# Designing a minibinder for the ribosomal silencing factor RsfS

Our target is the ribosomal silencing factor RsfS: MEVVEIAKIAQQALEDKMGEDIKVLDLKGISNIADYFVIASGNNVNHLRAMADEVEQKLFKVGVKLHHSEGYSVATWILLDFGNILVHLFNKEQREFYSLDHLWGDAKNV

We start from this minibinder: GEEFYELKLILKEDDKEKIVLAVRVPLNAPPEDIKILKVIFERIKRRGEKNGIDYEIKFVKKSN

Folding the sequences together gives this model.
Amino acid sequence: MEVVEIAKIAQQALEDKMGEDIKVLDLKGISNIADYFVIASGNNVNHLRAMADEVEQKLFKVGVKLHHSEGYSVATWILLDFGNILVHLFNKEQREFYSLDHLWGDAKNV
Amino acid sequence: GEEFYELKLILKEDDKEKIVLAVRVPLNAPPEDIKILKVIFERIKRRGEKNGIDYEIKFVKKSN
Repeated sequence: MEVVEIAKIAQQALEDKMGEDIKVLDLKGISNIADYFVIASGNNVNHLRAMADEVEQKLFKVGVKLHHSEGYSVATWILLDFGNILVHLFNKEQREFYSLDHLWGDAKNV
Repeated sequence: GEEFYELKLILKEDDKEKIVLAVRVPLNAPPEDIKILKVIFERIKRRGEKNGIDYEIKFVKKSN
């Protein structure tokens, strides 16, 4: 399975849980941190946790395991590390403050 | 001045330093935000080291 296909499954999981402003950023050739970021906004703690759970569950079904996560408990910024893909789930305030979408300014949204 | 934390990733080449990435963190940010940023920066540093790139991570409190 291609890494972009894995990112698209994560995107679909977030759509299924009504995630907002979902972006898939291609970082290949821009940063060594990952091949893709998948970034989305949620409305509250419970919503962000549900989004994270759905991403993990859908990726697990296709053999992609979660390596590491941070921030699930407080759930204002949740990081899910799937190796070559990092998923970032923010409440809207935190997303605006850190502006991760723009940190690597030349990254293409796919 | 206004105070904040700053996490910086610094590229070290031949006695010169260049800031490659910098993120401001509010003083009242959840500790988890700093943990996530450290995961991100340490990941870049570790992968850079595998390719012979010398990064340094600095975490400082600043005021303007």

Every structure and every change in binding that follows is a computer prediction, and none has been measured.

## Round 1: I40M and R43V

We begin on the binder's first helix, where I40 rests against the target's I33 and W77. Binder R43 forms a salt bridge with target D81, hydrogen-bonds to the backbone of I33 and G83, and lies against I33 and L86.

Together, I40M and R43V are predicted to weaken binding, so we keep the starting design as the parent sequence. Methionine shifts to target F37 and H88, while valine touches D81 and L86 without any polar bond. Either change could be responsible.

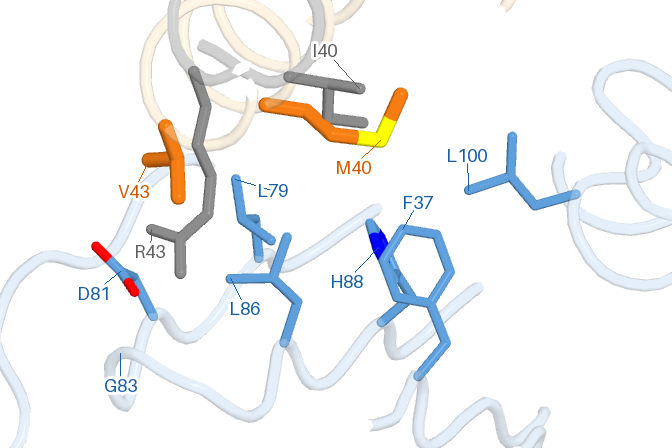
R43V and I40M near target F37, D81, L86 and H88, with old side chains gray, new ones orange and target residues blue. Only one of the repeated predictions is pictured each time, with dashes for its possible hydrogen bonds; the text counts only contacts that most of the models share.

## Round 2: I36R and G48L

On the same helix, binder I36 sits against target E70, W77 and L79, while G48 only grazes target N32.

Making them arginine and leucine is predicted to destabilize the complex severely, and we discard both. No reliable binding arrangement emerges. Pressing a charge against tryptophan and leucine may be costly, though we cannot exclude G48L as the cause.

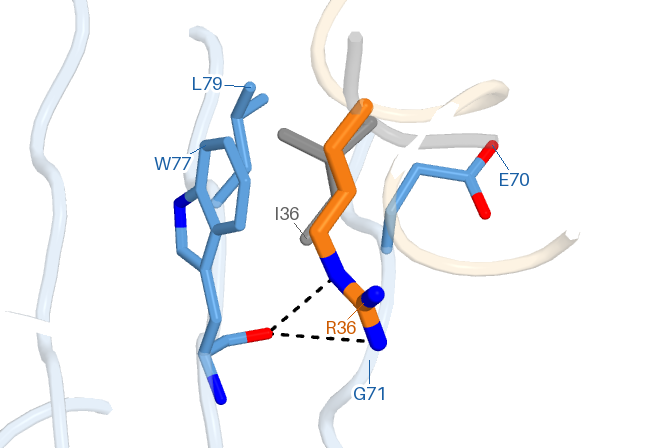
I36R with target E70, G71, W77 and L79.

## Round 3: R24Q and E32K

Binder R24, on the second strand, brushes target F97 and Y98. E32, on the first helix, lies against the target's loop residues G71 and V74.

With glutamine at 24 and lysine at 32, the predicted effect is strongly negative, and the parent sequence stands. Glutamine remains peripheral. Lysine keeps V74 and hydrogen-bonds to target T76, but leaves G71. The charge reversal is a suspect, although these modest contact changes hardly explain so large a loss.

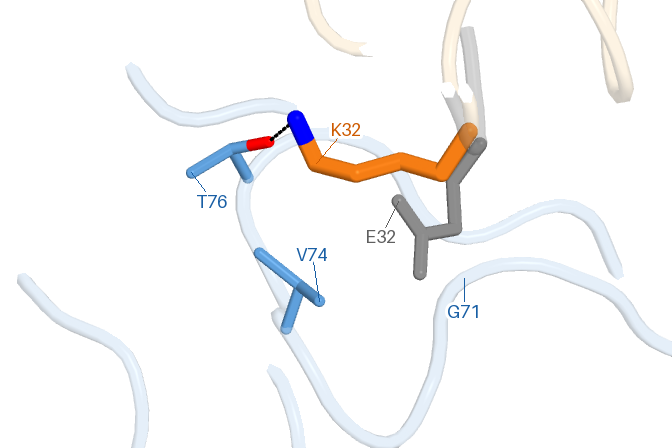
E32K with target G71, V74 and T76.

## Round 4: P26I

Now consider binder P26, a loop residue that leans on F97 in a target helix.

Isoleucine here is predicted to weaken binding drastically, leaving the binder's placement uncertain, so proline stays. Both residues are nonpolar, but proline also restricts the backbone, which may hold this loop in shape.

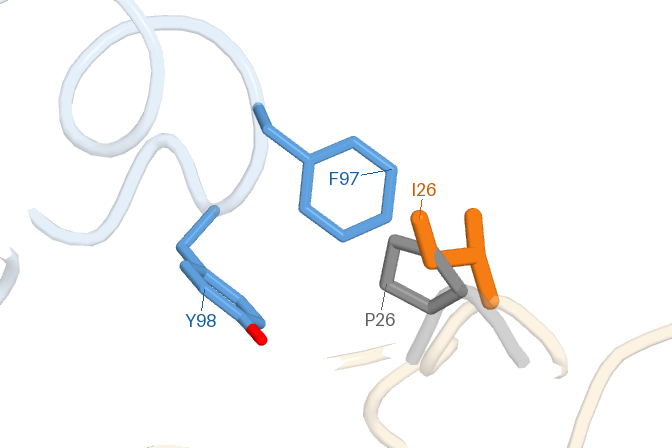
P26I with target F97 and Y98.

## Round 5: K35R and R43N

Binder K35, on the first helix, scarcely reaches target E70. We make it arginine, and put asparagine in place of R43, the partner of target D81, I33 and G83.

The pair is predicted to destabilize the complex greatly and is dropped. R35 gains a salt bridge to E70, but the short N43 only skims its target neighbors. Apparently one new salt bridge cannot offset what is lost.

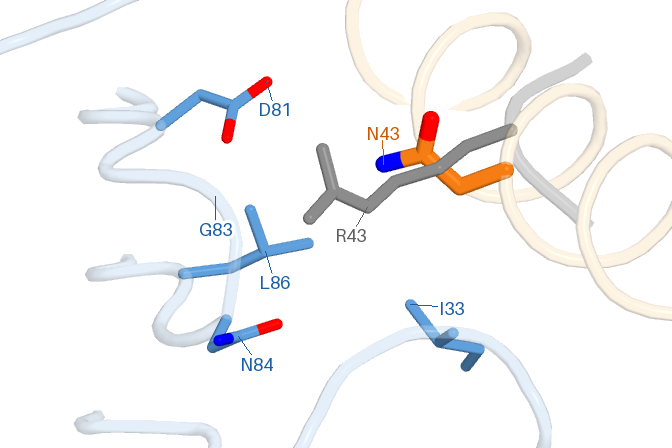
R43N with target I33, D81, G83, N84 and L86.

## Round 6: I40K

We return to binder I40, nestled against target I33 and W77, and try lysine alone.

The predicted effect is sharply negative, and we retain isoleucine. The variant has no dependable bound pose. Most likely, lysine must shed water to enter this hydrophobic patch and gets little in return.

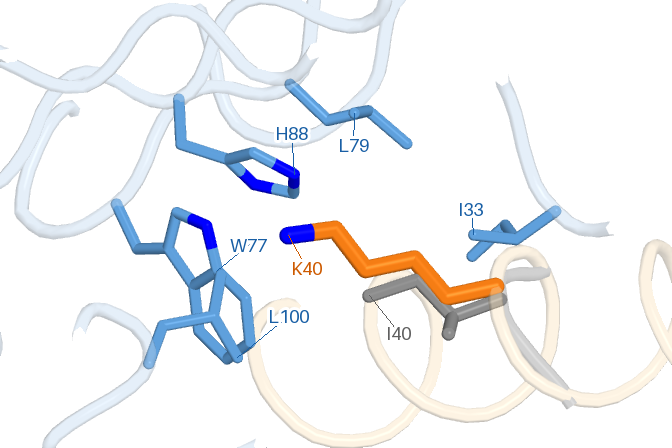
I40K, overlaid on the parent sequence's pose, with target I33, W77, L79, H88 and L100.

## Round 7: R43Q

Glutamine can still donate hydrogen bonds, so what happens when it replaces binder R43, which links target D81 to the backbone of I33 and G83?

This substitution is predicted to weaken binding substantially, and we set it aside. Q43 hydrogen-bonds to D81 and touches L86, but the salt bridge and both backbone links disappear. Binder I44 also loses its hydrogen bond to target N32. In this sequence, arginine's reach probably helps secure the target's loops.

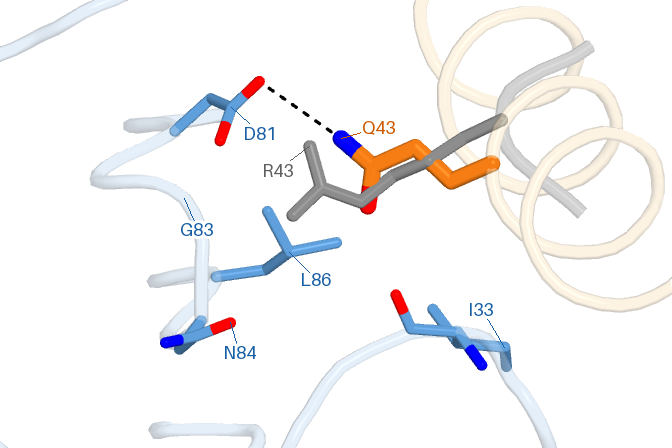
R43Q with target I33, D81, G83, N84 and L86.

## Round 8: P26L and I44H

Here leucine replaces binder P26, beside target F97. Histidine replaces I44, a helix residue that contacts target I33 and hydrogen-bonds through its backbone to N32.

The combination is predicted to destabilize the complex markedly, so neither is kept. L26 still meets F97 and H44 still meets I33, but the bond to N32 is gone. That loss could matter, as could the missing proline.

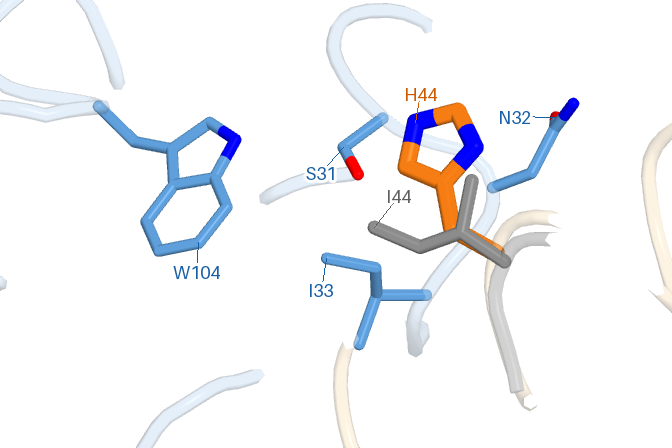
I44H with target S31, N32, I33 and W104.

## Round 9: I44F

Next we change only binder I44, the neighbor of target N32 and I33, to phenylalanine.

The predicted effect is negative, and the parent sequence is unchanged. The ring contacts I33, but once again the backbone bond to N32 is lost. Perhaps a ring keeps the helix from settling closely against this target loop.

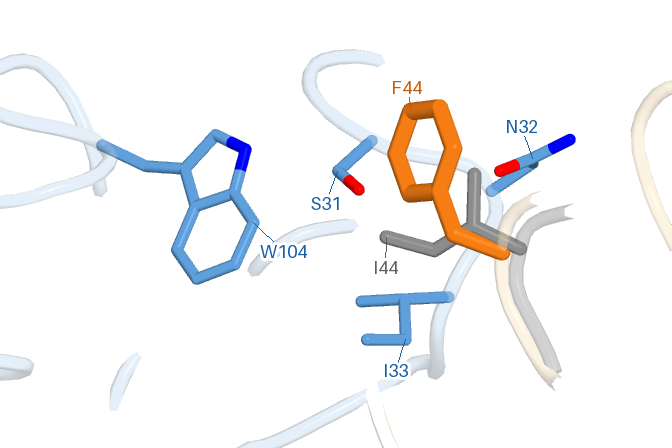
I44F with target S31, N32, I33 and W104.

## Round 10: I36F

Phenylalanine now goes in at binder I36, which fits against target E70, W77 and L79.

It is predicted to weaken binding severely and goes no further. With no trustworthy pose to inspect, we can only infer that this site cares about shape as well as hydrophobicity.

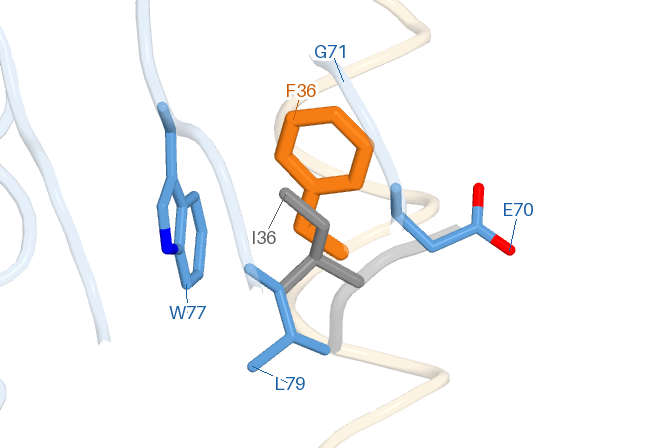
I36F with target E70, G71, W77 and L79.

## Round 11: E32D and K50A

We shorten binder E32, beside target G71 and V74, to aspartate. Farther along the helix, K50, which has no lasting target contact, becomes alanine.

Predicted binding is essentially unchanged, so we stay with the parent sequence. D32 keeps G71, gives up V74 and approaches the like charge of target E70, while A50 makes no stable contact. Both changes seem tolerable.

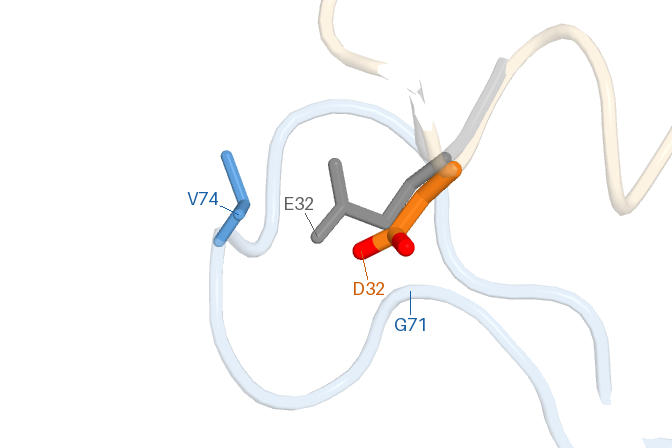
E32D with target G71 and V74.

## Round 12: V39Y

Binder V39, on the first helix, touches only L79 on a target strand. We replace it with tyrosine.

This substitution is predicted to stabilize the complex, and the variant becomes the parent sequence. Tyrosine keeps L79, extends to target H68 and D81, and hydrogen-bonds to D81. The likely advantage is a larger side chain covering surface that valine cannot reach.

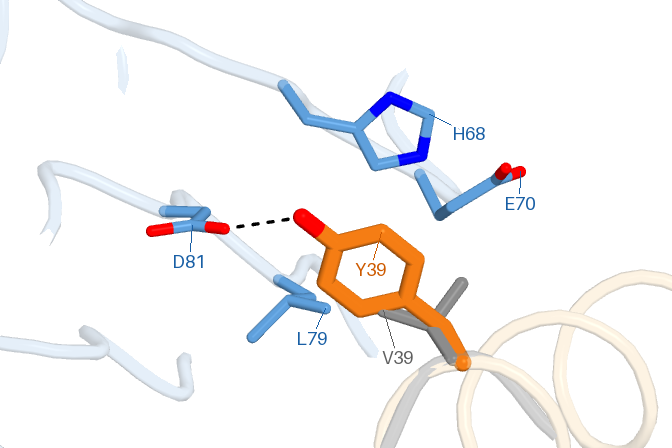
V39Y with target H68, E70, L79 and D81.

## Round 13: R24K

Binder R24 makes only glancing contact with target F97 and Y98, and we exchange it for lysine.

The predicted effect is neutral, and we keep arginine. Lysine carries the same charge and is just as remote from the target, which presumably explains the result.

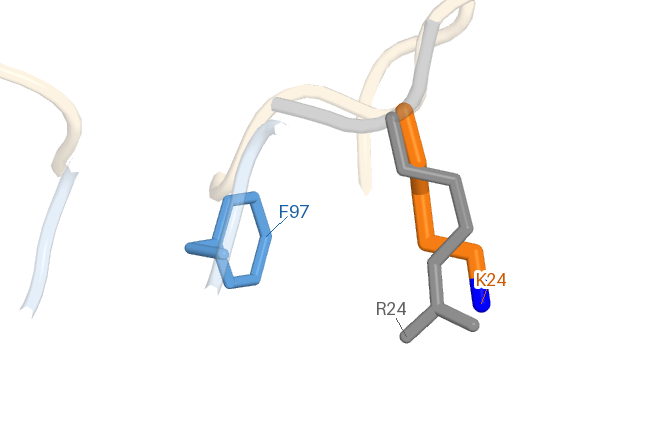
R24K with target F97.

## Round 14: I36M and Y39N

These two binder residues share target L79, with I36 also touching E70 and W77, and Y39 touching H68 and D81.

Changing them to methionine and asparagine is predicted to destabilize the complex profoundly, and both are rejected. The binder's position becomes uncertain. A flexible chain at 36 and a small polar one at 39 may cover L79 poorly, but we cannot divide the blame.

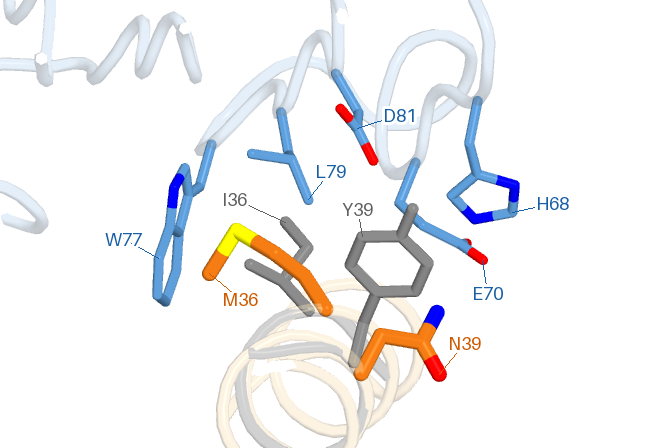
I36M and Y39N, overlaid on the parent sequence's pose, with target H68, E70, W77, L79 and D81.

## Round 15: K35N

In the current parent sequence, binder K35 lies against target E70. We try asparagine.

Predicted binding hardly moves, and lysine remains. N35 largely withdraws from E70, suggesting that neither this contact nor the positive charge contributes much.

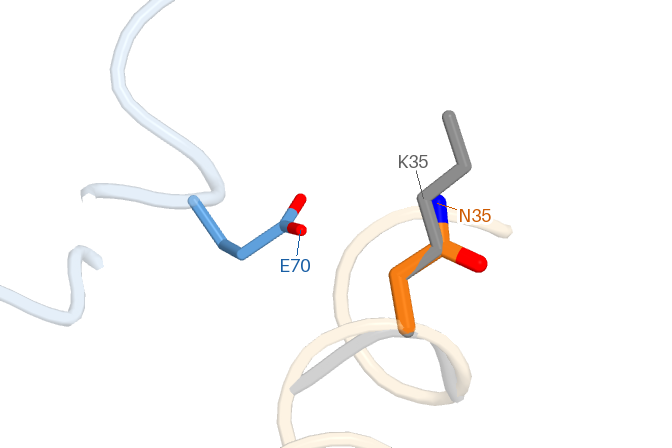
K35N with target E70.

## Round 16: Y39L

Now leucine replaces binder Y39, which spans target H68, L79 and D81 and hydrogen-bonds to D81.

The complex is predicted to be about as stable as before, and we carry on with tyrosine. Leucine contacts target E70 instead. So the hydrogen bond appears dispensable, and a nonpolar side chain larger than valine may be enough.

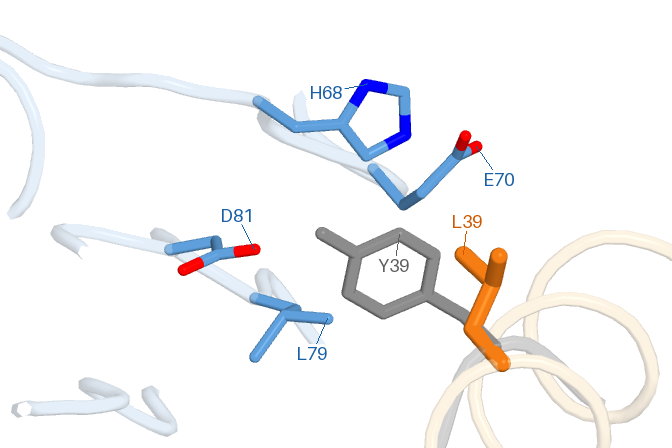
Y39L with target H68, E70, L79 and D81.

## Round 17: D33E and R43E

Binder D33, on the first helix, touches target W77 and Y98 and hydrogen-bonds to Q94 and Y98. It becomes glutamate, and so does R43, the salt-bridge partner of target D81.

The predicted effect is negligible, and neither is adopted. E33 preserves the aspartate's contacts and adds a hydrogen bond to target T76, while E43 retains only target I33. Given round 7, this is surprising. E33 or the Y39 now present may compensate, but we cannot tell.

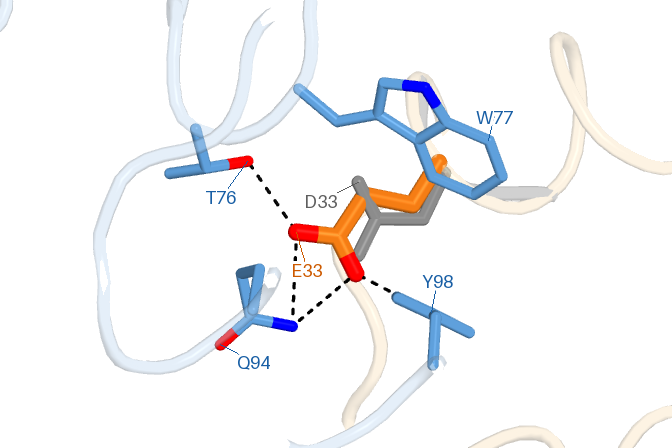
D33E with target T76, W77, Q94 and Y98.

## Round 18: L21K and K35Y

Binder L21, on the second strand, rests on target L103 and W104, and K35 sits beside target E70. We introduce lysine at 21 and tyrosine at 35.

Together they are predicted to strengthen binding, and both enter the parent sequence. K21 keeps both hydrophobic contacts and adds a hydrogen bond to the L103 backbone. Y35 only brushes E70, and binder I40 gains contact with W104. Lysine's nonpolar stem and polar tip plausibly suit this spot, although neither substitution is tested alone.

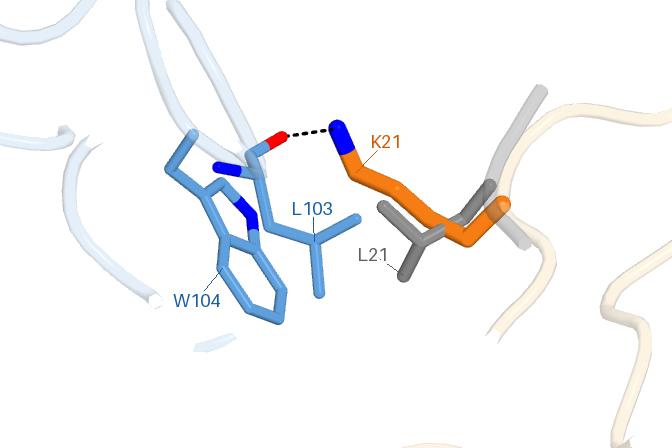
L21K with target L103 and W104.

## Round 19: E3L and E32D

Binder E3, on the first strand, has no persistent target contact, while E32 meets target G71 and V74. They become leucine and aspartate.

We see no appreciable change in predicted binding and keep the parent sequence. L3 stays clear of the interface, and D32 again holds only G71, so the V74 contact seems optional at this position.

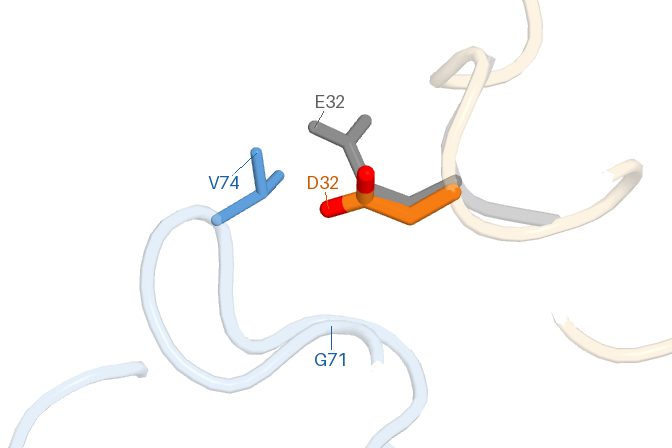
E32D with target G71 and V74.

## The resulting design

The best design carries L21K, K35Y and V39Y. It is predicted to strengthen binding relative to the start, and its interface is modelled with confidence.

Its sequence is: GEEFYELKLILKEDDKEKIVKAVRVPLNAPPEDIYILKYIFERIKRRGEKNGIDYEIKFVKKSN

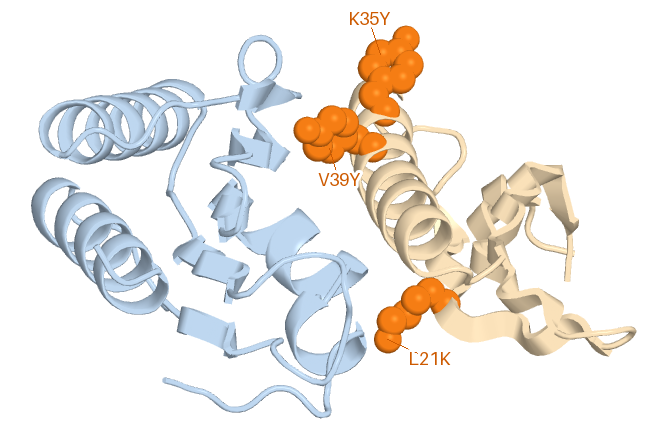
The whole complex, with the target pale blue, the binder pale orange and side chains that differ from the start as orange spheres.

## What RsfS wants from a binder

The predictions favor a binder helix that lays compact hydrophobic side chains against the target's I33, W77 and L79. Isoleucine is preferred at binder positions 36, 40 and 44. Avoid lysine at 40 and phenylalanine at 36 or 44. Position 39 has room for more, with tyrosine and leucine faring similarly.

Around that core, the predictions favor arginine at binder 43, reaching target D81 and the nearby loop backbones. Glutamine is a poor replacement, though glutamate is tolerated alongside E33 and Y39. Binder R47, never varied, also hydrogen-bonds to the backbone of target N32 and I33. An acidic residue at binder 33 supplies hydrogen bonds to target Q94 and Y98, and either acid serves at 32.

Beyond the helix, keep proline at binder 26, against target F97. Lysine at binder 21, paired with tyrosine at 35, is favored for a contact with target L103 and W104 that combines packing with a backbone hydrogen bond.